# Mutations in a minibinder against PqqD

The target is coenzyme PQQ synthesis protein D (PqqD) from Bacteroidota.

Target sequence: MFNFFRKKERVLPPFESLAAYPYKDKYFYRVASWQGKDKENILILDPNNPRVITLDPWPQIVFLAAKGKMTVQQYIEYMASTYTSKIPAALDDTIIYQINQLLEERLLRFSDVPVDLDPQHDKPRQ

Starting binder sequence: RRTRIYRYYLDLEEAERLFELYRSGRVDEEDLEEIFREYAPEDVVPVLLDSILEFFRRKRAAQ

In silico complex, binder last:
Amino acid sequence: MFNFFRKKERVLPPFESLAAYPYKDKYFYRVASWQGKDKENILILDPNNPRVITLDPWPQIVFLAAKGKMTVQQYIEYMASTYTSKIPAALDDTIIYQINQLLEERLLRFSDVPVDLDPQHDKPRQ
Amino acid sequence: RRTRIYRYYLDLEEAERLFELYRSGRVDEEDLEEIFREYAPEDVVPVLLDSILEFFRRKRAAQ
């Protein structure tokens, strides 16, 4: 029942980093447990590789969005759609950088198909 | 060379070192807590302690 707005059409930035990204069509999903630290932040936990990690805001957003139901391209397009103002020209570069860092730390994986998360990684631990 | 986007409070190398001290009796849980307080925020220390003790439990079971 909330307002149906006819959204103003937006010109997407060229997203050249996304276009060149070899893994743009891969689904991405998290492979580490996590819990709340405070209102704004999480701690990532990996008892098999005993790590306790805190993330800056952008990589935390990406880690939490990594549910295996979107490809990298779909996620970037979704994030672009959430801006009410000008879409940052470097949005794709920013998100791809965060994904690559999380992959390097083995906190994410890619899949050619959608994935259901391991329950241990889906909900925060308590 | 790139700025990292995260902070480690505990990683595998540190956990292995602490396990050797713990197994040999040179540190106990109180010592581990004191060690963690030297470099981690107060609200992270209990998480580190829980994580390291779970790692020790798994490490011992794998021997």

All structures and effects on binding described here come from computational prediction, not from laboratory measurement.

## Step 1: Arg4→Ile/Ser51→Thr/Phe55→Leu

Were the binder to take on Arg4→Ile/Ser51→Thr/Phe55→Leu, the predicted result would be weaker binding. In the starting design, Arg4 forms a salt bridge with target Glu105, Ser51 grazes target Leu45 and Val52, and Phe55 rests against target Pro50. Isoleucine cannot keep the salt bridge, but the variant has no reliable pose to show which change matters. The starting design remains the current lead.

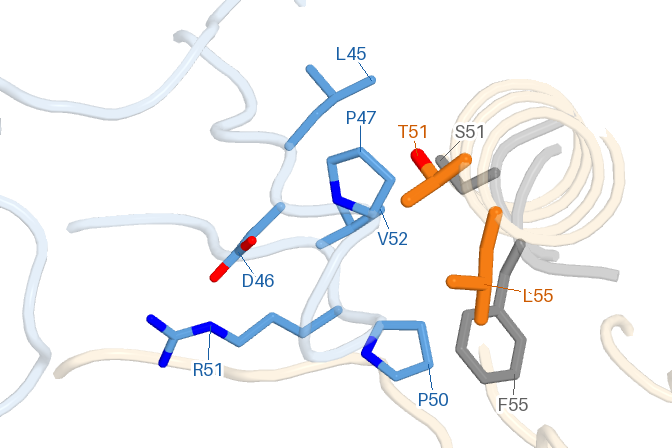
Binder Ser51→Thr and Phe55→Leu near target Leu45, Pro47, Pro50 and Val52, with old side chains gray, new ones orange and target residues blue. Each close-up shows one of several predicted models, with close polar atoms joined by dashes; some don't hold up in repeat predictions, and the text doesn't count them.

## Step 2: Ala15→Trp/Asp43→Tyr/Phe55→Ile

The computed verdict on Ala15→Trp/Asp43→Tyr/Phe55→Ile is detrimental, and the variant is dropped. Binder Ala15 and Phe55 originally meet target Pro50, while binder Asp43 pairs with target Lys37. Tyrosine removes that charge pairing and tryptophan may crowd the proline, although the new contacts are uncertain.

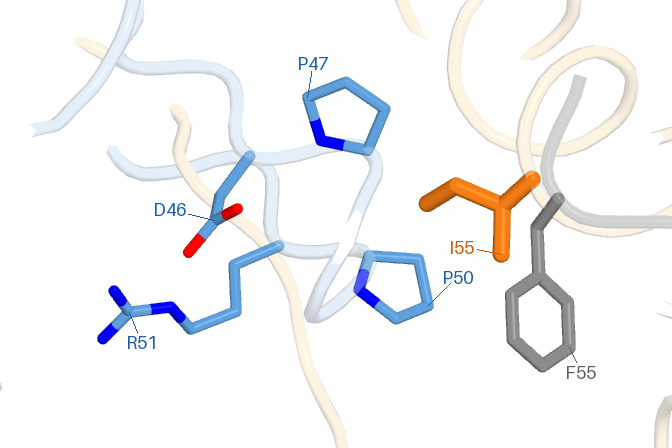
Binder Phe55→Ile, laid onto the earlier design's pose, beside target Asp46, Pro47, Pro50 and Arg51.

## Step 3: Arg2→Gln/Phe55→Ala

Per the model, Arg2→Gln/Phe55→Ala probably impairs recognition of the target. Binder Arg2 lies against target Tyr97 in the current lead, and alanine at binder position 55 removes the ring that covers target Pro50. Lost packing is a plausible cause, but the variant cannot be placed with confidence. Neither mutation is kept.

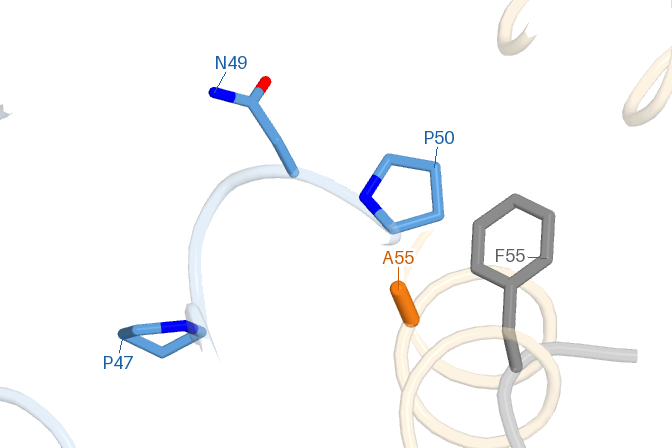
Binder Phe55→Ala beside target Pro47, Asn49 and Pro50.

## Step 4: Ile5→Met/Leu48→Gln/Ser51→Gln

With Ile5→Met/Leu48→Gln/Ser51→Gln, the binder is expected to bind less tightly, so the current lead stands. Binder Ile5 shares a backbone hydrogen bond with target Asp56 and contacts target Pro59 and Gln101, while binder Leu48 meets target Val52. No dependable pose emerges for the variant, but polar glutamines may be poor partners for the hydrophobic target residues Leu45 and Val52.

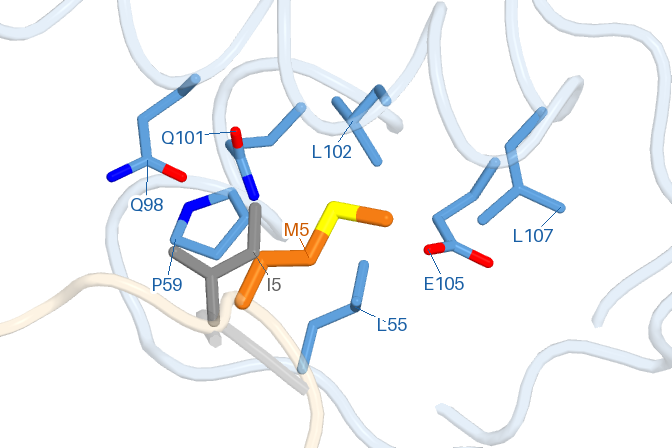
Binder Ile5→Met among target Leu55, Pro59, Gln101, Leu102 and Glu105.

## Step 5: Tyr6→Ser/Tyr9→Leu

The predicted consequence of Tyr6→Ser/Tyr9→Leu is weakened binding, and the pair is discarded. Tyr6, on the binder's first strand, lies against target Ile53 and hydrogen-bonds to target Glu105. Binder Tyr9, in the following loop, covers target Val52 and Thr54. Removing both rings may strip packing from this stretch, though the variant's placement is unresolved.

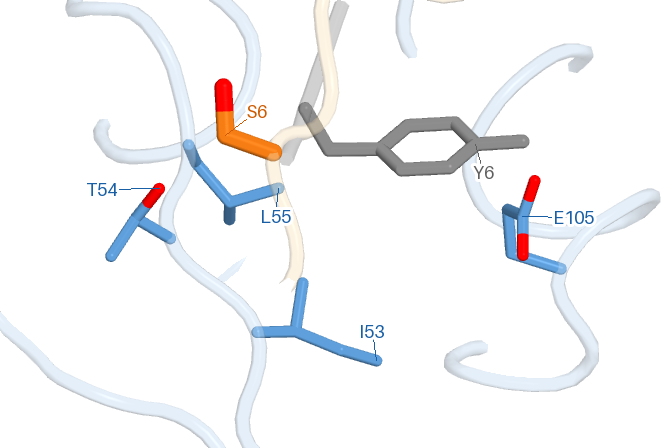
Binder Tyr6→Ser beside target Ile53, Thr54, Leu55 and Glu105.

## Step 6: Asp11→Glu/Glu54→Arg

Adopting Asp11→Glu/Glu54→Arg would bring a loss of predicted binding, so the current lead is unchanged. Binder Asp11 only brushes target Pro50, and Glu54, on the binder's third helix, leans on target Pro47. One mutation lengthens an acidic side chain and the other reverses a charge. Without a trustworthy new pose, these contacts do not explain the loss.

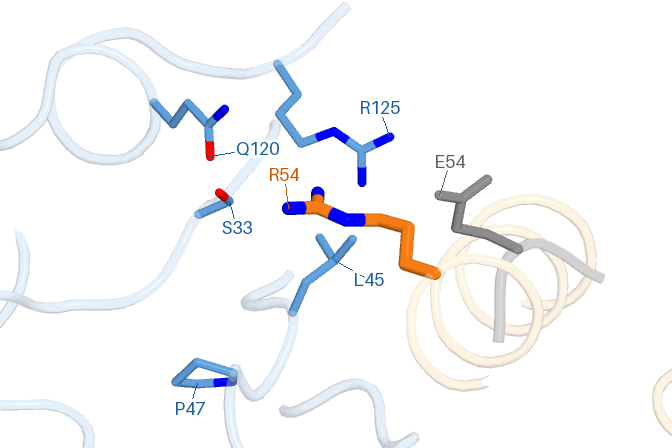
Binder Glu54→Arg with target Ser33, Leu45, Pro47, Gln120 and Arg125.

## Step 7: Ile5→Leu/Arg7→Phe/Val47→Ile

The model judges Ile5→Leu/Arg7→Phe/Val47→Ile detrimental, and it is set aside. Binder Ile5 and Arg7 make backbone hydrogen bonds with target Asp56 and Thr54, respectively, and binder Val47 nestles against target Gln35, Leu43 and Val52. The new residues could in principle keep the backbone bonds, so altered shape or charge may be responsible, but no reliable pose confirms this.

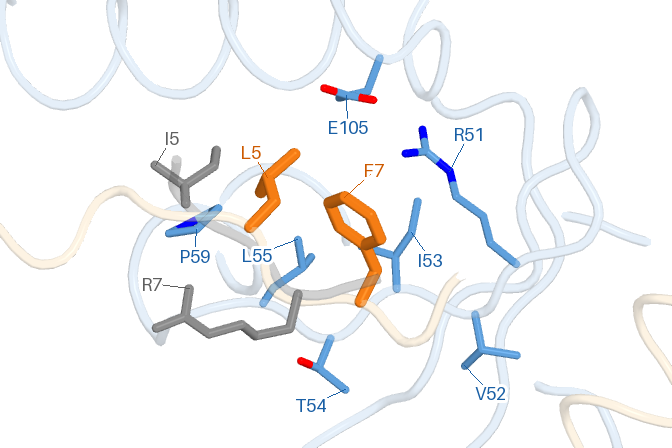
Binder Ile5→Leu and Arg7→Phe near target Ile53, Thr54, Leu55, Pro59 and Glu105.

## Step 8: Leu10→Met/Val44→Lys

According to the model, Leu10→Met/Val44→Lys probably impairs target recognition, and the starting design stays the current lead. Binder Leu10 contacts target Pro50 and Val52, while binder Val44 just reaches target Lys37. A lysine placed near another lysine could be repelled, although the variant's geometry is too uncertain to tell.

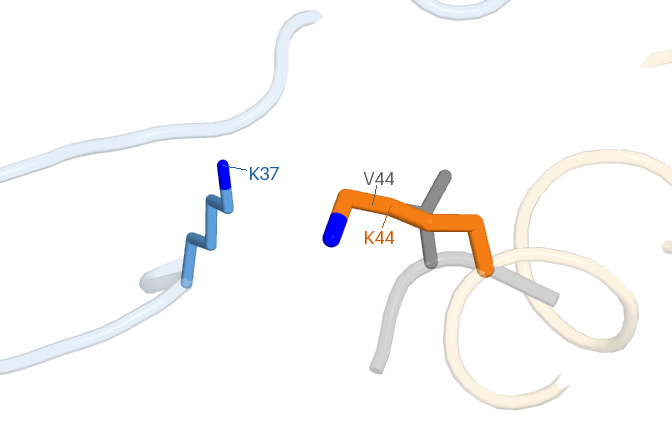
Binder Val44→Lys beside target Lys37.

## Step 9: Arg1→Ser/Ile52→Tyr

With Arg1→Ser/Ile52→Tyr, the binder is expected to bind far more tightly, and this variant becomes the current lead. Neither original residue has a steady target contact. Binder Ser1 now grazes target Asp56, while binder Tyr52 lies against target Pro50 and hydrogen-bonds to its backbone. Tyrosine suits such a site, offering an aromatic face to the proline ring and a hydroxyl to its carbonyl.

The pose also shifts. Binder Arg2 leaves target Tyr97 and gains a backbone hydrogen bond with target Trp58, and binder Thr3 engages target Asp56 and Trp58. Binder Ile5 loses its backbone bond to target Asp56, and binder Tyr6 leaves target Ile53. The new tyrosine's effect cannot be separated from that of the serine or the rearrangement.

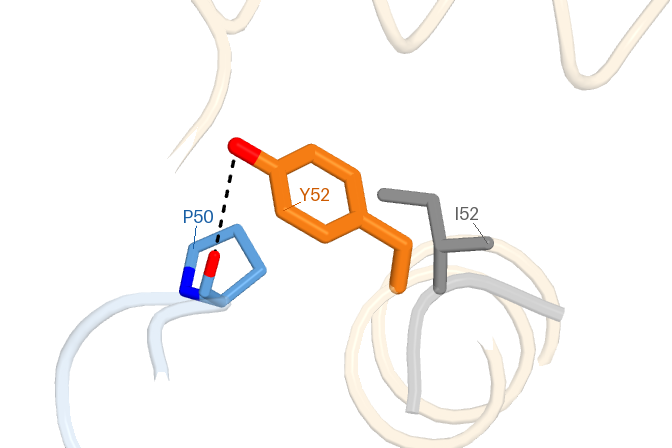
Binder Ile52→Tyr beside target Pro50.

## Step 10: Arg2→Ser/Phe55→Met

The modelled consequence of Arg2→Ser/Phe55→Met is strengthened binding, and both mutations are carried forward. Binder Ser2 keeps the backbone hydrogen bond with target Trp58 but gives up arginine's contact with target Pro57. Binder Met55 covers target Pro50, as phenylalanine does. These contacts offer no clear reason for the gain.

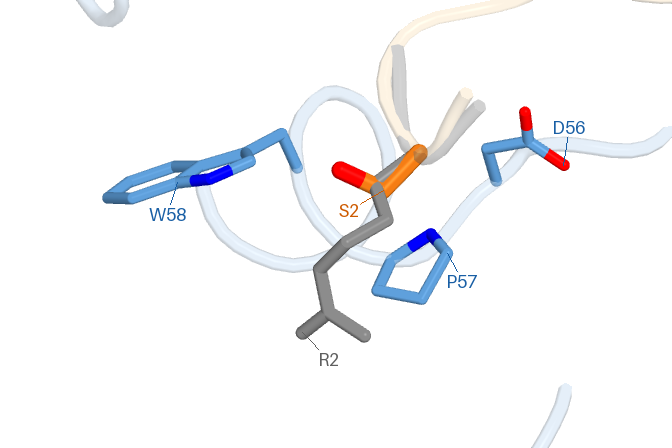
Binder Arg2→Ser beside target Asp56, Pro57 and Trp58.

## Step 11: Arg7→Ala/Asp43→Tyr/Val44→Ala

Were the binder to acquire Arg7→Ala/Asp43→Tyr/Val44→Ala, the result would be a large loss of predicted binding. In the current lead, Arg7 forms a salt bridge with target Glu105, and Asp43 forms one with target Lys37. Binder Ala7 merely skims target Val52 and Ile53, binder Tyr43 spreads over target Lys37, Leu43 and Thr54, and binder Ala44 still meets target Val52.

The lost salt bridges plausibly outweigh the added packing, even though the mutations also remove like charges from near target Arg51 and Asp38. The variant is dropped.

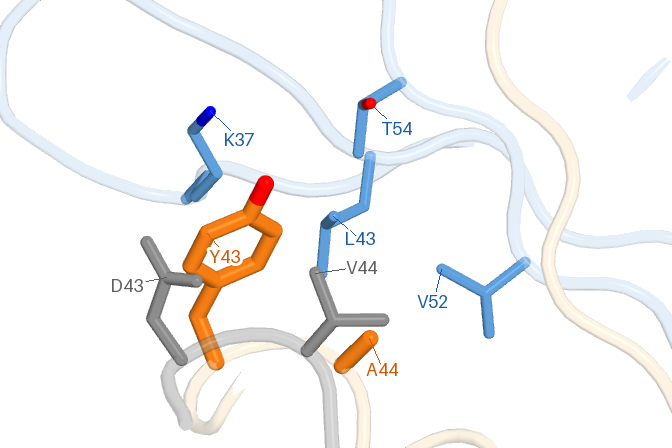
Binder Asp43→Tyr and Val44→Ala with target Lys37, Leu43, Val52 and Thr54.

## Step 12: Met55→Tyr

The computed verdict on Met55→Tyr is beneficial, and the mutation joins the current lead. Because it comes alone, the gain belongs to this binder position. Both side chains contact target Pro50, so the difference may lie in fit: a flat, rigid ring could cover the proline better than a flexible methionine.

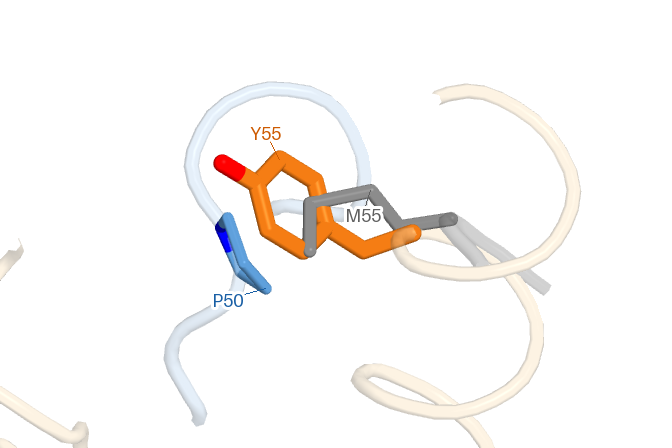
Binder Met55→Tyr beside target Pro50.

## Step 13: Tyr6→Lys/Leu48→Met

Per the model, Tyr6→Lys/Leu48→Met probably weakens recognition of the target, and neither mutation is retained. In the shifted pose, binder Tyr6 lies across target Thr54 and Asp56 and hydrogen-bonds to the aspartate. Lysine keeps only this position's backbone bond to target Thr54. Binder Met48 makes just a glancing contact with target Val52, where leucine sits snugly. Either loss could matter, and new packing by binder Arg4 and Tyr8 apparently does not compensate.

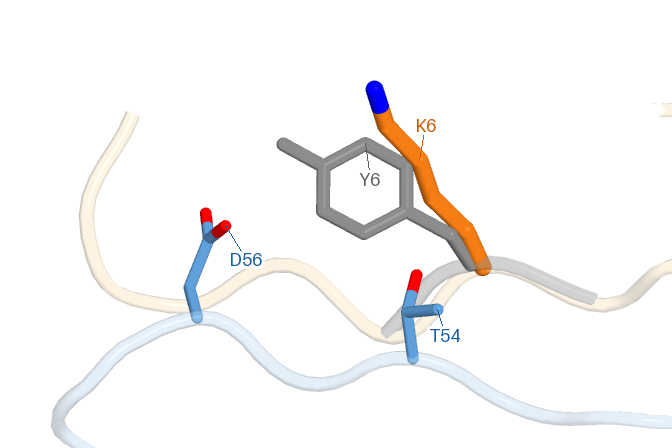
Binder Tyr6→Lys beside target Thr54 and Asp56.

## Step 14: Thr3→Asn/Tyr6→Arg

With Thr3→Asn/Tyr6→Arg, the binder is expected to bind less tightly, so the current lead stands. Binder Asn3 preserves the backbone hydrogen bonds to target Asp56 and Gln98 but loses threonine's packing against target Trp58. Binder Arg6 keeps the backbone bond to target Thr54 and trades tyrosine's other contacts for a salt bridge with target Asp56. Reduced packing at either position may account for the result.

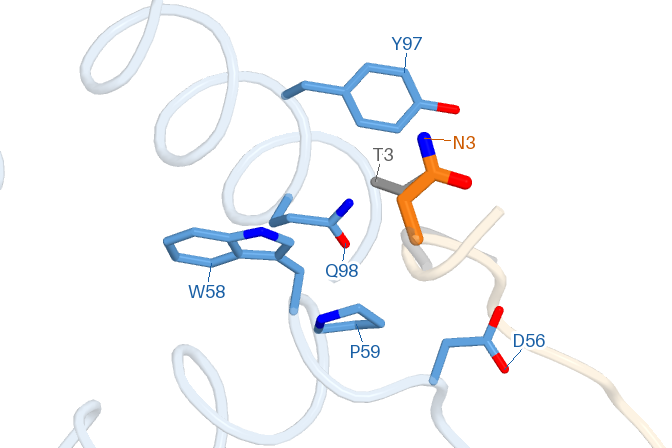
Binder Thr3→Asn among target Asp56, Trp58, Pro59, Tyr97 and Gln98.

## Step 15: Ile5→Met/Tyr6→Arg/Ser51→Val

The predicted consequence of Ile5→Met/Tyr6→Arg/Ser51→Val is strengthened binding, and the variant becomes the current lead. Binder Met5 meets the same target residues as isoleucine: Leu55, Pro59, Gln101, Leu102 and Glu105. Binder Arg6 again pairs with target Asp56. Whereas binder Ser51 only brushes the surface, valine settles against target Leu45, Pro47, Pro50, Arg51 and Val52. Nearby, binder Glu54 and Arg58 gain contact with target Pro47, and the arginine hydrogen-bonds to target Asn48.

A small nonpolar side chain plausibly suits this largely hydrophobic patch better than serine, or the threonine and glutamine tried earlier. No variant isolates the valine, however. Binder Met5 and Arg6 each appear in an earlier losing variant, which shows that a combination can fail without ruling out its members.

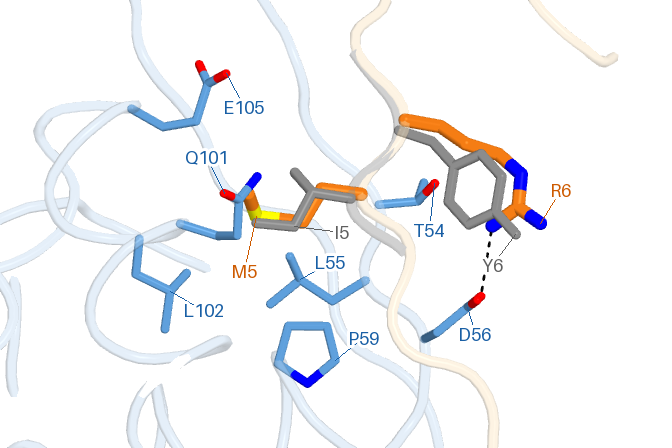
Binder Ile5→Met and Tyr6→Arg with target Thr54, Leu55, Asp56, Pro59 and Leu102.

## Step 16: Tyr8→Leu/Leu48→Val

Taking on Tyr8→Leu/Leu48→Val would cause a large drop in predicted binding, and the pair is discarded. Binder Leu8 keeps the backbone bond to target Val52 and the contact with target Thr54, and both new side chains touch that valine. Elsewhere, binder Arg7, Val47 and Val51 lose packing against target Ile53, Val52 and Arg51, respectively, while binder Arg6, Ala15 and Val44 gain contacts. The smaller side chains may subtly reseat the binder, but the contacts do not explain so large a loss.

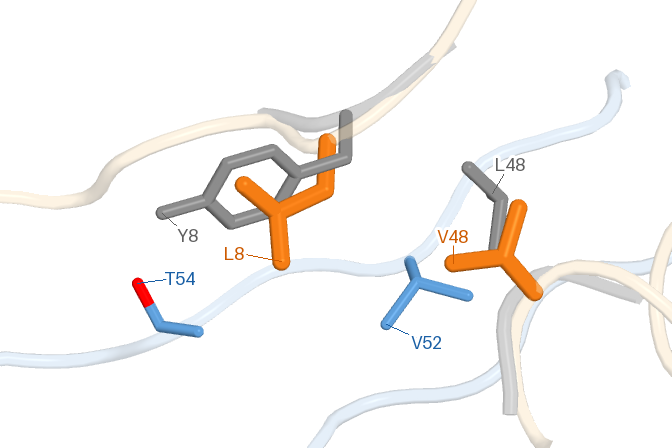
Binder Tyr8→Leu and Leu48→Val beside target Val52 and Thr54.

## The retained mutations

The best design overall comes from step 15 and is predicted to bind far better than the start. It carries Arg1→Ser/Arg2→Ser/Ile5→Met/Tyr6→Arg/Ser51→Val/Ile52→Tyr/Phe55→Tyr, and its interface is modelled with confidence.

Final binder sequence: SSTRMRRYYLDLEEAERLFELYRSGRVDEEDLEEIFREYAPEDVVPVLLDVYLEYFRRKRAAQ

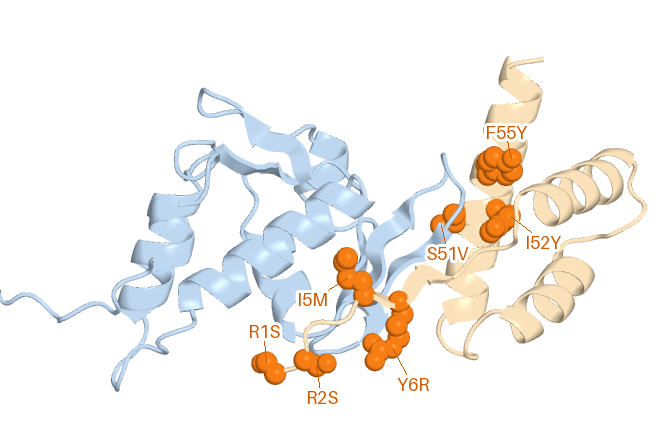
The whole final complex, with the target pale blue, the binder pale orange and side chains that differ from the start as orange spheres.

The predictions favor a binder whose first strand and preceding loop pair with the target backbone, joining binder positions 2, 4, 6 and 8 to target Trp58, Asp56, Thr54 and Val52. Along this stretch, the best design places Thr3 against target Trp58, Tyr8 against target Thr54, and a hydrophobic Met5 against target Leu55, Pro59 and Leu102. Binder Arg6, Arg7 and Asp43 supply opposite charges for target Asp56, Glu105 and Lys37.

On the binder's third helix, the predictions favor nonpolar cover for target Leu45, Pro50 and Val52. This means valine at binder positions 44, 47 and 51, leucine at 48, and tyrosine at 52 and 55, where both rings meet the proline. Only the advantage of tyrosine over methionine at position 55 is tested alone.

The predictions disfavor variants that remove the charges of binder Arg7 and Asp43, replace binder Leu48 or Tyr8, or put alanine, leucine or isoleucine at binder position 55. Each of these changes is tested alongside others, so the case for avoiding any one of them remains an inference.